User: Which surface of the target, a hemerythrin-like domain-containing protein from Pseudomonadota, does this nanobody cover?

Target: MDQTHNEFISLVNQLAESERDNFIRLFEQLVRHTHAHFESEGQLMELYRFPAIREHMDEHQRVLGELDRFAEKVARGSLAMGRDYVTNHLPGWFDLHARTMDSALAAHLKLHGNR

Starting nanobody: DVQLVESGGGLVQAGGSLRVSCAASGRTYYIRAMGWFRQAPGKEREFVAAIRWDSGSTYYADSVKGRFTISRDSAKNTVYLQMNSLKPEDTAVYYCAAAYFILSSRVGRLDAYDYWGQGTQVTVSS

Predicted structure:
């Protein structure tokens, strides 16, 4: 969680400072990282039988859908919307999502792990 | 993880038709694309067709356009490859592949796919 979150922040900071060719490469890296991260979260939610798993996975699919659409545009050299998204929208969502999931997971383990 | 199981291969005469299927199981919720590749003896594995899960968009190698059709059944996590007007040069092991992330420009690349099936043999006799 913390290491993956730090890697995300690092990629976003590099994207903010990057020129055109580096931006295109780093954006694809960010999108691939996010897909892998969400898949891993899905594994954890299934392993611990997380009660709100469908809501979390639906939110994953919404964000991944947006990222996939921006990735296609960025790969073709159209950067403005992707840059706006990863700079101004994605970090806030990601931070809230990570904190929400950590809190819900901890509560879930307390109810089912300590009975 | 994801397991991909192909079926439907076999022997068919040139000019005939065959349908192969690939069922995905396991952690399939995050799959964004599935595709078919093939490998003839002594040759490199080559792209045949792909379908994107979100849009349903399809992609074909030039050698199979107009003869092969890829389709999906999202409820069963299954893709199909309908192969018509088969030629002896279509003889190969057909492999199913799946990706968690793929750009449309990269659907034909082997390294774009995260999971592979074991393959199913298709043999086209003259």
């Amino acid at each position: 969680m913390d290491q993956t979150h730090n890697e995300f922040i690092s990629l976003v900071n590099q994207l903010a400072e990057s020129e055109r060719d580096n931006f295109i490469r780093l954006f694809e890296q960010l999108v691939r990282h996010t897909h892998a991260h969400f898949e891993s979260e899905g594994q954890l939610m299934e392993l611990y039988r997380f009660p709100a798993i469908r809501e979390h996975m639906d939110e994953h699919q919404r964000v991944l859908g947006e990222l996939d659409r921006f990735a296609e545009k960025v790969a073709r050299g159209s950067l403005a919307m992707g840059r706006d998204y990863v700079t101004n929208h994605l970090p806030g969502w990601f931070d809230l999502h990570a904190r929400t999931m950590d809190s819900a997971l901890a509560a879930h383990l307390k109810l089912h792990g300590n009975r | 993880d994801v397991q991909l199981v192909e079926s439907g291969g076999g022997l068919v005469q040139a000019g005939g038709s065959l349908r192969v299927s690939c069922a995905a199981s396991g952690r399939t919720y995050y799959i964004r694309a599935m595709g078919w590749f093939r490998q003839a003896p002594g040759k490199e594995r080559e792209f045949v067709a792909a379908i994107r899960w979100d849009s349903g968009s399809t992609y074909y190698a030039d050698s199979v356009k107009g003869r092969f059709t890829i389709s999906r059944d999202s409820a069963k996590n299954t893709v199909y490859l309908q192969m018509n007007s088969l030629k002896p040069e279509d003889t190969a092991v057909y492999y199913c592949a799946a990706a968690y992330f793929i750009l449309s420009s990269r659907v034909g690349r082997l390294d774009a796919y995260d999971y592979w099936g074991q393959g199913t043999q298709v043999t086209v006799s003259s």

Reply: It covers a helical face where acidic residues, including Glu28, Glu39, Asp58, Asp68 and Glu72, lie among nonpolar ones such as Val31, Phe38, Met57, Leu64 and Ala71. The binder reaches it mainly through CDR1 and CDR3. Numbering is sequential along each chain and follows no antibody scheme. Every structure and effect described here is predicted, and none rests on a binding measurement.

User: What does mutating the binder's alanine 112 to glutamate do?

Reply: This variant is predicted to bind more tightly. Ala112, in CDR3, has no lasting contact with the target, whereas the longer, negatively charged glutamate forms a salt bridge with target Arg32. That pairing probably explains the gain, and the variant becomes the current lead.

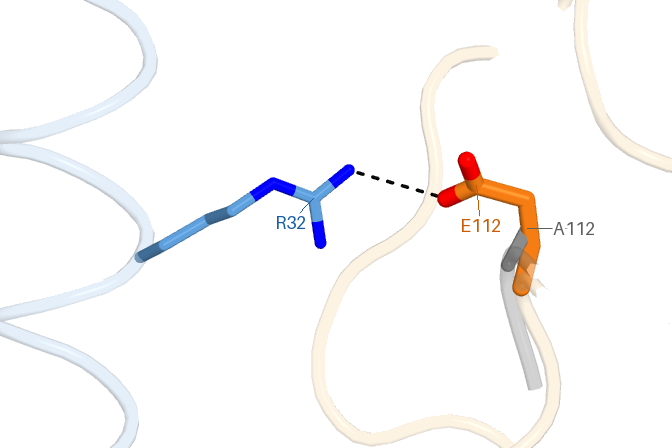
Alanine 112 to glutamate beside target Arg32, with the old side chain in gray, the new one in orange and the target residue in blue. Dashes in these pictures mark polar contacts in a single prediction; the text goes by what most predictions agree on, which may be fewer bonds.

User: And arginine 27 to phenylalanine, in CDR1?

Reply: The mutation is predicted to be neutral. Arg27 rests against target Gln43 and pairs with Glu46. Phenylalanine gives up the salt bridge but spreads over target Gly42, Gln43, Glu46 and Met57. Nearby, binder Tyr30 gains contact with target Gln61 and loses a hydrogen bond to the backbone of Phe38. The gains and losses may cancel, and the current lead keeps arginine.

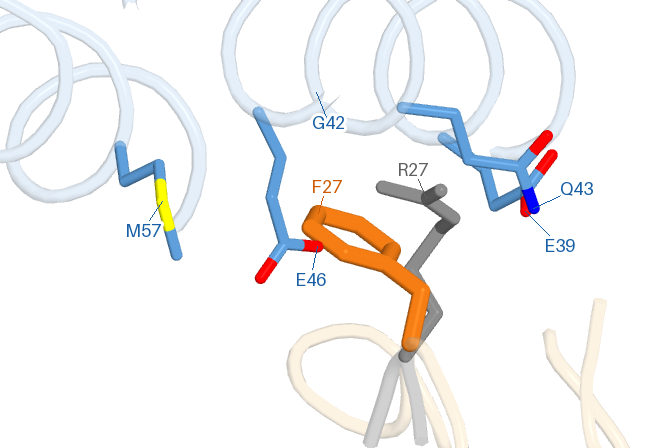
Arginine 27 to phenylalanine, with target Gly42, Gln43, Glu46 and Met57.

User: What about tyrosine 29 to glutamate, aspartate 54 to asparagine and isoleucine 102 to leucine together?

Reply: That variant is far less likely to bind, by the model, and is dropped. It has no reliable bound position, so only the old contacts offer clues. Binder Tyr29 lies against target Met57 and Gln61 and hydrogen bonds to Asp58, which could repel a glutamate. Binder Asp54 sits near the like charge of target Asp68, and Ile102 only grazes target Glu72. No single mutation can be blamed.

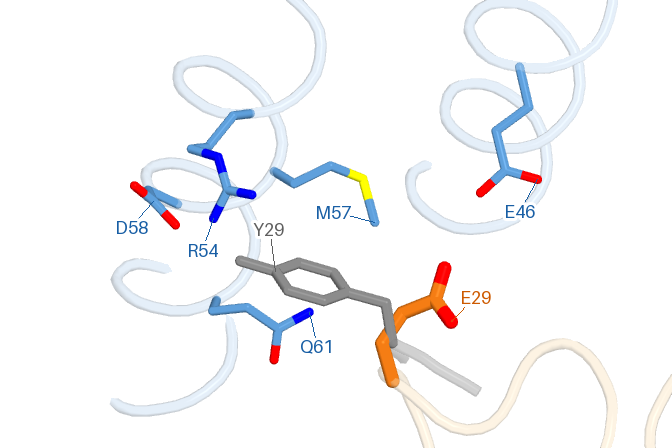
Tyrosine 29 to glutamate, with target Met57, Asp58 and Gln61.

User: How do alanine 33 to valine, tyrosine 100 to isoleucine and arginine 106 to lysine fare?

Reply: Together they are predicted to stabilize the complex, and all three enter the current lead. In CDR3, Ile100 keeps the tyrosine's backbone hydrogen bond to target His35 and its contact with Glu39, while adding packing against His35 and Ala36. Lys106 preserves the salt bridge to target Glu28, and CDR1 position 33 makes no persistent contact either way.

Elsewhere, binder Leu103 reaches target Glu28, binder Tyr115 hydrogen bonds to Glu39, and binder Asp54 is no longer close to Asp68. The branched isoleucine may seat the loop better on the helix, though its share is not isolated.

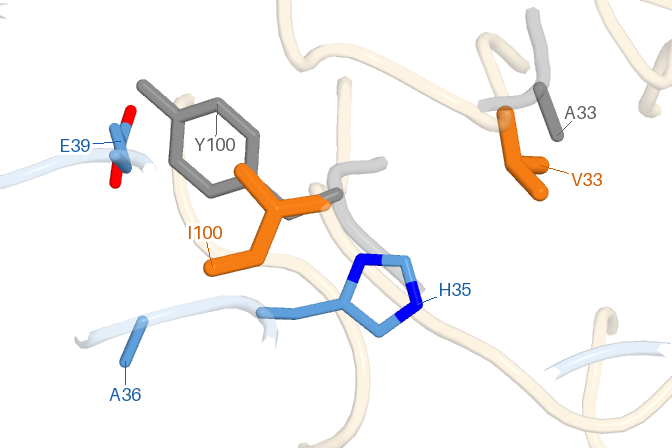
Tyrosine 100 to isoleucine and alanine 33 to valine, with target His35, Ala36 and Glu39.

User: What happens with phenylalanine 101 to glutamine plus leucine 103 to tyrosine?

Reply: The pair is predicted to be strongly deleterious and is not kept. In the current lead's CDR3, Phe101 nestles among target Glu28, Val31, Arg32, His35 and Ala71, while Leu103 covers Glu28, Ala71, Glu72 and Ala75. The variant cannot be placed with confidence. Polar glutamine may replace the ring poorly, tyrosine may crowd the leucine's site, or both.

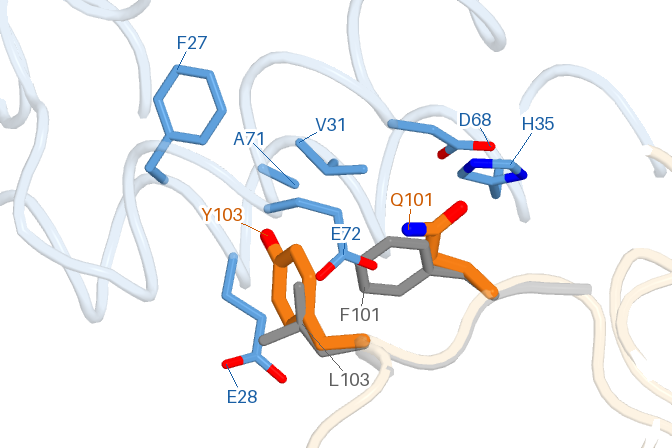
Phenylalanine 101 to glutamine and leucine 103 to tyrosine, overlaid on the earlier design's pose, with target Glu28, Val31, His35, Ala71 and Glu72.

User: And serine 104 to threonine?

Reply: Predicted binding is about the same, so serine stays. Both residues hydrogen bond to target Glu72 through backbone and side chain. Threonine retains the hydroxyl at this CDR3 position, and its extra methyl group appears to add little.

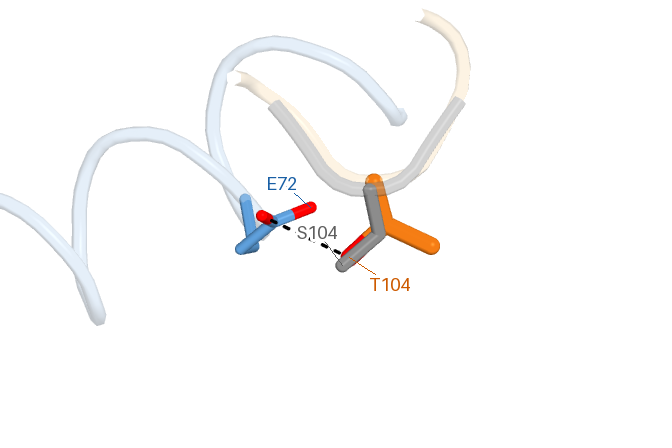
Serine 104 to threonine beside target Glu72.

User: What does phenylalanine 101 to asparagine do alone?

Reply: It is expected to make a much weaker binder, and the current lead is unchanged. No dependable arrangement of the complex emerges. A short amide presumably cannot fill the space that the ring occupies between target Val31, His35 and Ala71.

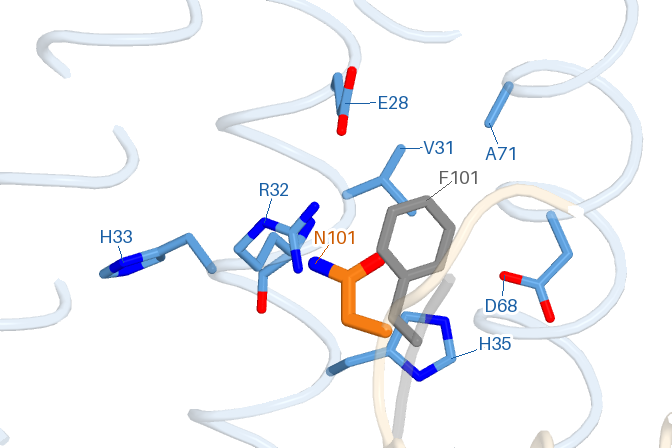
Phenylalanine 101 to asparagine, overlaid on the earlier design's pose, with target Val31, Arg32, His35 and Ala71.

User: How about tyrosine 30 to serine with isoleucine 102 to tyrosine?

Reply: This variant is predicted to bind more weakly and is set aside. Tyr30, in CDR1, lies across target Phe38, Glu39, Gly42, His60 and Leu64 and hydrogen bonds to His60. Serine offers only a hydrogen bond to Glu39. Binder Tyr29 also loses its hold on target Asp58 and Gln61, although binder Arg27 picks up a salt bridge to Glu39 and contact with Gly42. Position 102 merely brushes target Glu72 before and after, so the missing ring at 30 is the likelier cause, though the pair does not prove it.

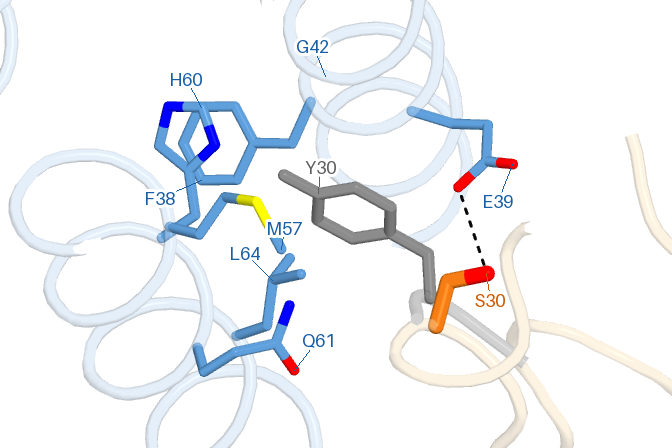
Tyrosine 30 to serine, with target Phe38, Glu39, Gly42, His60 and Leu64.

User: What follows from isoleucine 100 to proline and glutamate 112 to alanine?

Reply: They are predicted to destabilize the complex, and neither is adopted. Proline, which restricts the backbone and lacks an amide hydrogen, only skims target His35, losing the isoleucine's hydrogen bond and packing. Ala112 gives up the salt bridge to target Arg32. The links from binder Leu103 to Glu28 and binder Tyr115 to Glu39 go too. New hydrogen bonds from Tyr29 to the target backbone at Met57 and Asp58, and contact between Phe101 and target Asp68, apparently fail to compensate. Both mutations may contribute.

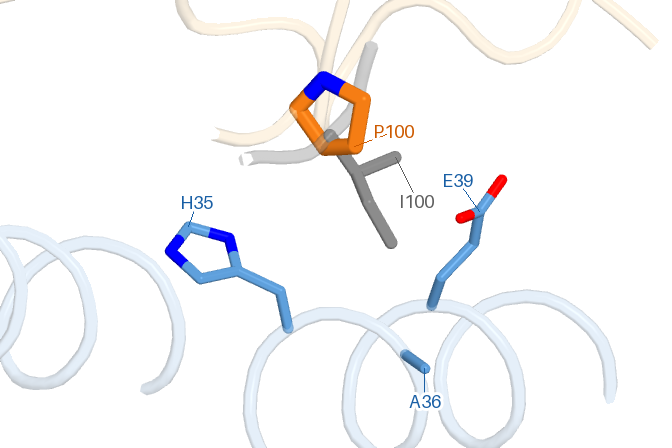
Isoleucine 100 to proline, with target His35, Ala36 and Glu39.

User: And phenylalanine 101 to leucine?

Reply: By the model, this variant is much less likely to bind, so Phe101 remains. Leucine is hydrophobic, yet it too leaves the binder without a convincing placement. The site around target Val31, Arg32 and His35 therefore seems to need the size or flat shape of the aromatic ring as well as its nonpolar character.

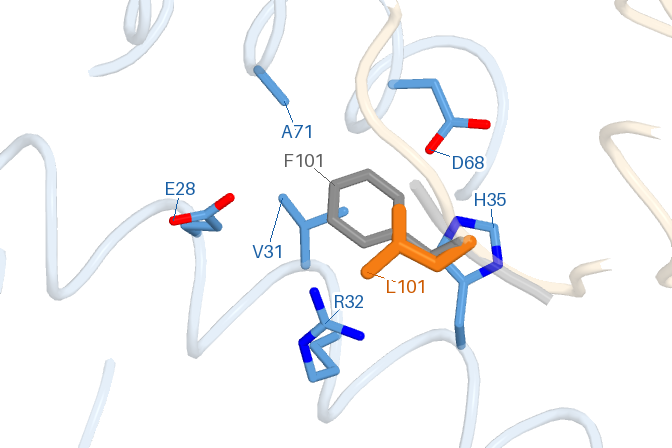
Phenylalanine 101 to leucine, with target Glu28, Val31, Arg32, His35 and Ala71.

User: What about arginine 27 to leucine with tyrosine 29 to arginine?

Reply: The combination is predicted to be beneficial and becomes the current lead. Arg29 replaces the tyrosine's hydrogen bond to target Asp58 with a salt bridge. It keeps the contact with Met57 and the backbone hydrogen bond to Gln61, though it no longer packs against Gln61. Leu27 touches target Gly42 as well as Gln43, and binder Tyr115 settles against Glu39. A positive charge beside Asp58 plausibly helps, but the credit belongs to the pair.

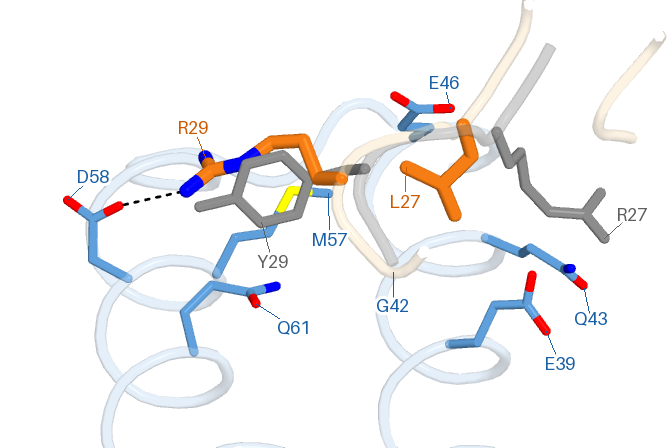
Tyrosine 29 to arginine and arginine 27 to leucine, with target Gly42, Gln43, Met57, Asp58 and Gln61.

User: How do arginine 29 to serine, isoleucine 100 to glycine and phenylalanine 101 to asparagine compare?

Reply: The variant is predicted to bind far more weakly and is discarded. Its position on the target is uncertain, but it lacks the side chains that pair with target Asp58, cover Ala36 and fill the site by Val31. Asn101 already causes a large predicted loss alone, so it could suffice here, leaving the effects of the other two unknown.

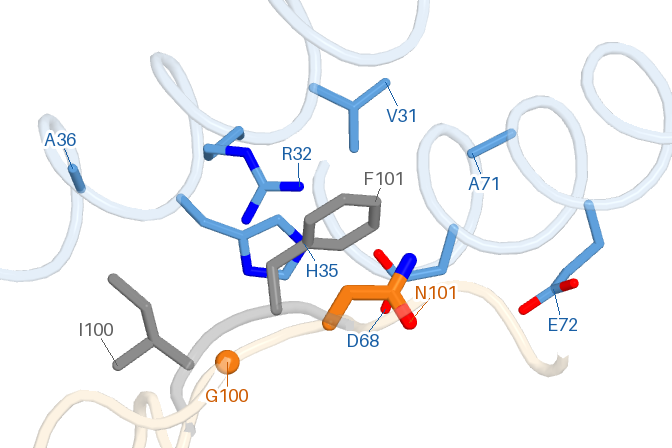
Phenylalanine 101 to asparagine and isoleucine 100 to glycine, overlaid on the earlier design's pose, with target Val31, His35, Ala36 and Ala71.

User: And leucine 27 to asparagine, arginine 29 to phenylalanine and tyrosine 30 to asparagine?

Reply: A much weaker binder is expected, and the current lead stands. Asn27 has only glancing contact with target Glu39 and Gln43. Phe29 lies against Met57 and Gln61 but cannot form the salt bridge to Asp58. Asn30 touches Glu39 and hydrogen bonds to Gln61, abandoning target Phe38, Gly42, His60 and Leu64. Binder Tyr115 also stops packing against Glu39. The loss may reflect several of these changes at once.

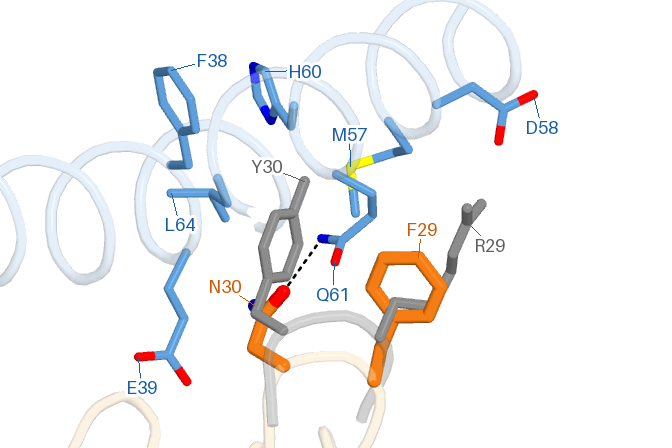
Tyrosine 30 to asparagine and arginine 29 to phenylalanine, with target Phe38, Glu39, Met57, Asp58, His60 and Gln61.

User: What does tyrosine 30 to tryptophan do?

Reply: It is predicted to be deleterious, so tyrosine is retained. Tryptophan still meets target Phe38, Glu39 and Gly42 and adds Met57, but loses Leu64 and His60, including the hydrogen bond. Binder Arg29 loses its bonds to target Asp58 and Gln61, and Leu27 leaves target Gly42. The larger ring seems to shift the surrounding loop.

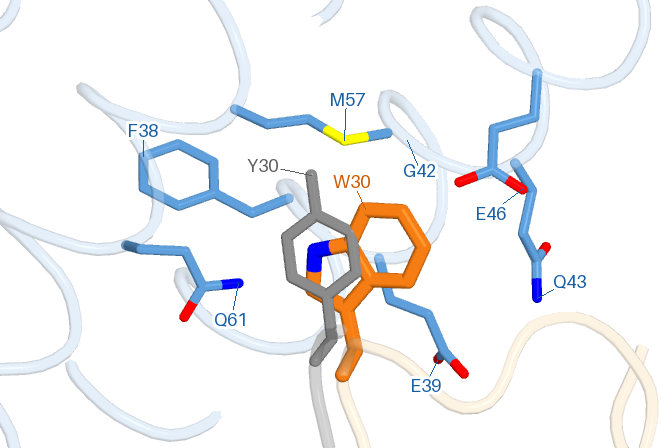
Tyrosine 30 to tryptophan, with target Phe38, Glu39, Gly42 and Met57.

User: How about tyrosine 115 to arginine?

Reply: This mutation is predicted to destabilize the complex severely and is not carried forward. Tyr115, at the end of CDR3, leans on target Glu39 and hydrogen bonds to it, while the variant yields no trustworthy bound structure. Arginine might seem suited to a glutamate, so the contacts do not explain so large a loss. The ring may also support the loop's shape.

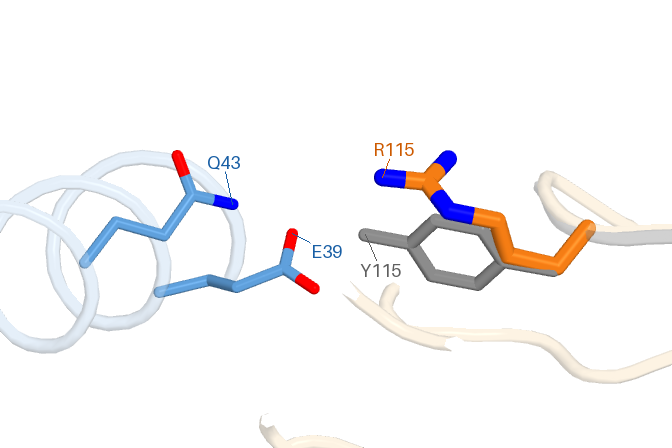
Tyrosine 115 to arginine, overlaid on the earlier design's pose, with target Glu39 and Gln43.

User: And lysine 106 to arginine?

Reply: The reversal is predicted to be neutral, and lysine stays. Either residue forms a salt bridge with target Glu28 while sitting near the like charge of target Arg32. Binder Glu112 is no longer close to Glu28, and Tyr115 loses its packing against target Glu39. This suggests that lysine contributes little to the earlier gain it shares with Val33 and Ile100.

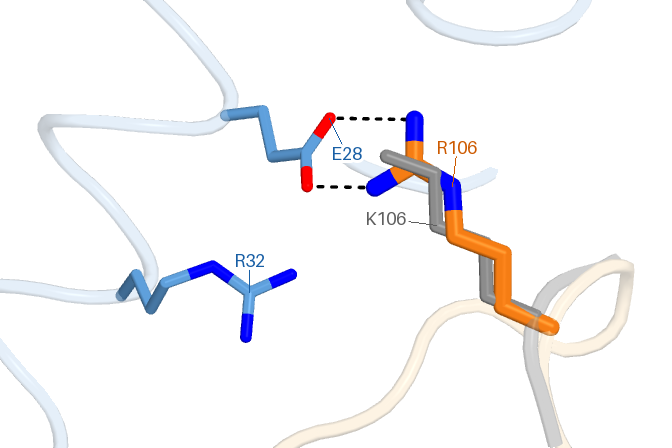
Lysine 106 to arginine, with target Glu28 and Arg32.

User: Which design is best overall?

Reply: The current lead, which is predicted to bind far more tightly than the start, with a confidently modelled interface. It carries Leu27, Arg29, Val33, Ile100, Lys106 and Glu112.

Final nanobody: DVQLVESGGGLVQAGGSLRVSCAASGLTRYIRVMGWFRQAPGKEREFVAAIRWDSGSTYYADSVKGRFTISRDSAKNTVYLQMNSLKPEDTAVYYCAAAIFILSSKVGRLDEYDYWGQGTQVTVSS

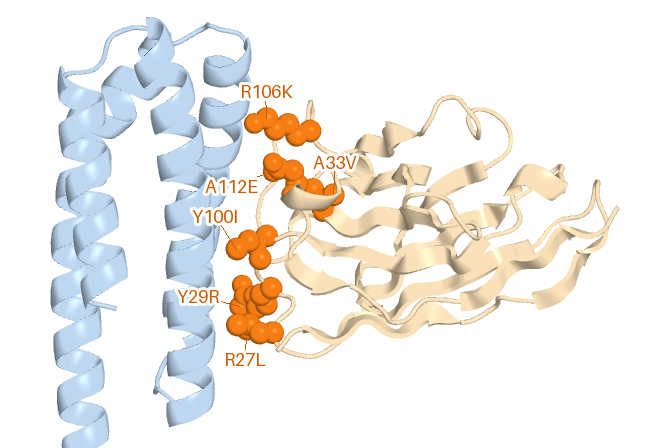
The final complex, with the target in pale blue, the binder in pale orange and the side chains that differ from the start as orange spheres.

User: What does this target want from a binder?

Reply: The predictions favor two aromatic anchors: Phe101 against target Val31, His35 and Ala71, and Tyr30 across target Phe38 and Leu64, with a hydrogen bond to His60. They also favor keeping Tyr115 on target Glu39. Aliphatic Ile100 and Leu27 add packing, although each improves the design only as part of a group of mutations.

Around these, the favored design matches charges. Binder Glu112 pairs with target Arg32, Arg29 with target Asp58, and lysine or arginine at 106 with target Glu28. Binder Arg32 and Arg52 pair with target Asp68 and Glu72, though no variant tests them. Serine or threonine at 104 supplies a hydroxyl for Glu72.

The predictions argue against amides or leucine at 101, tryptophan at 30 and arginine at 115. Less certainly, because they appear only in combinations, they disfavor small polar residues at 30, glutamate at 29 and proline at 100.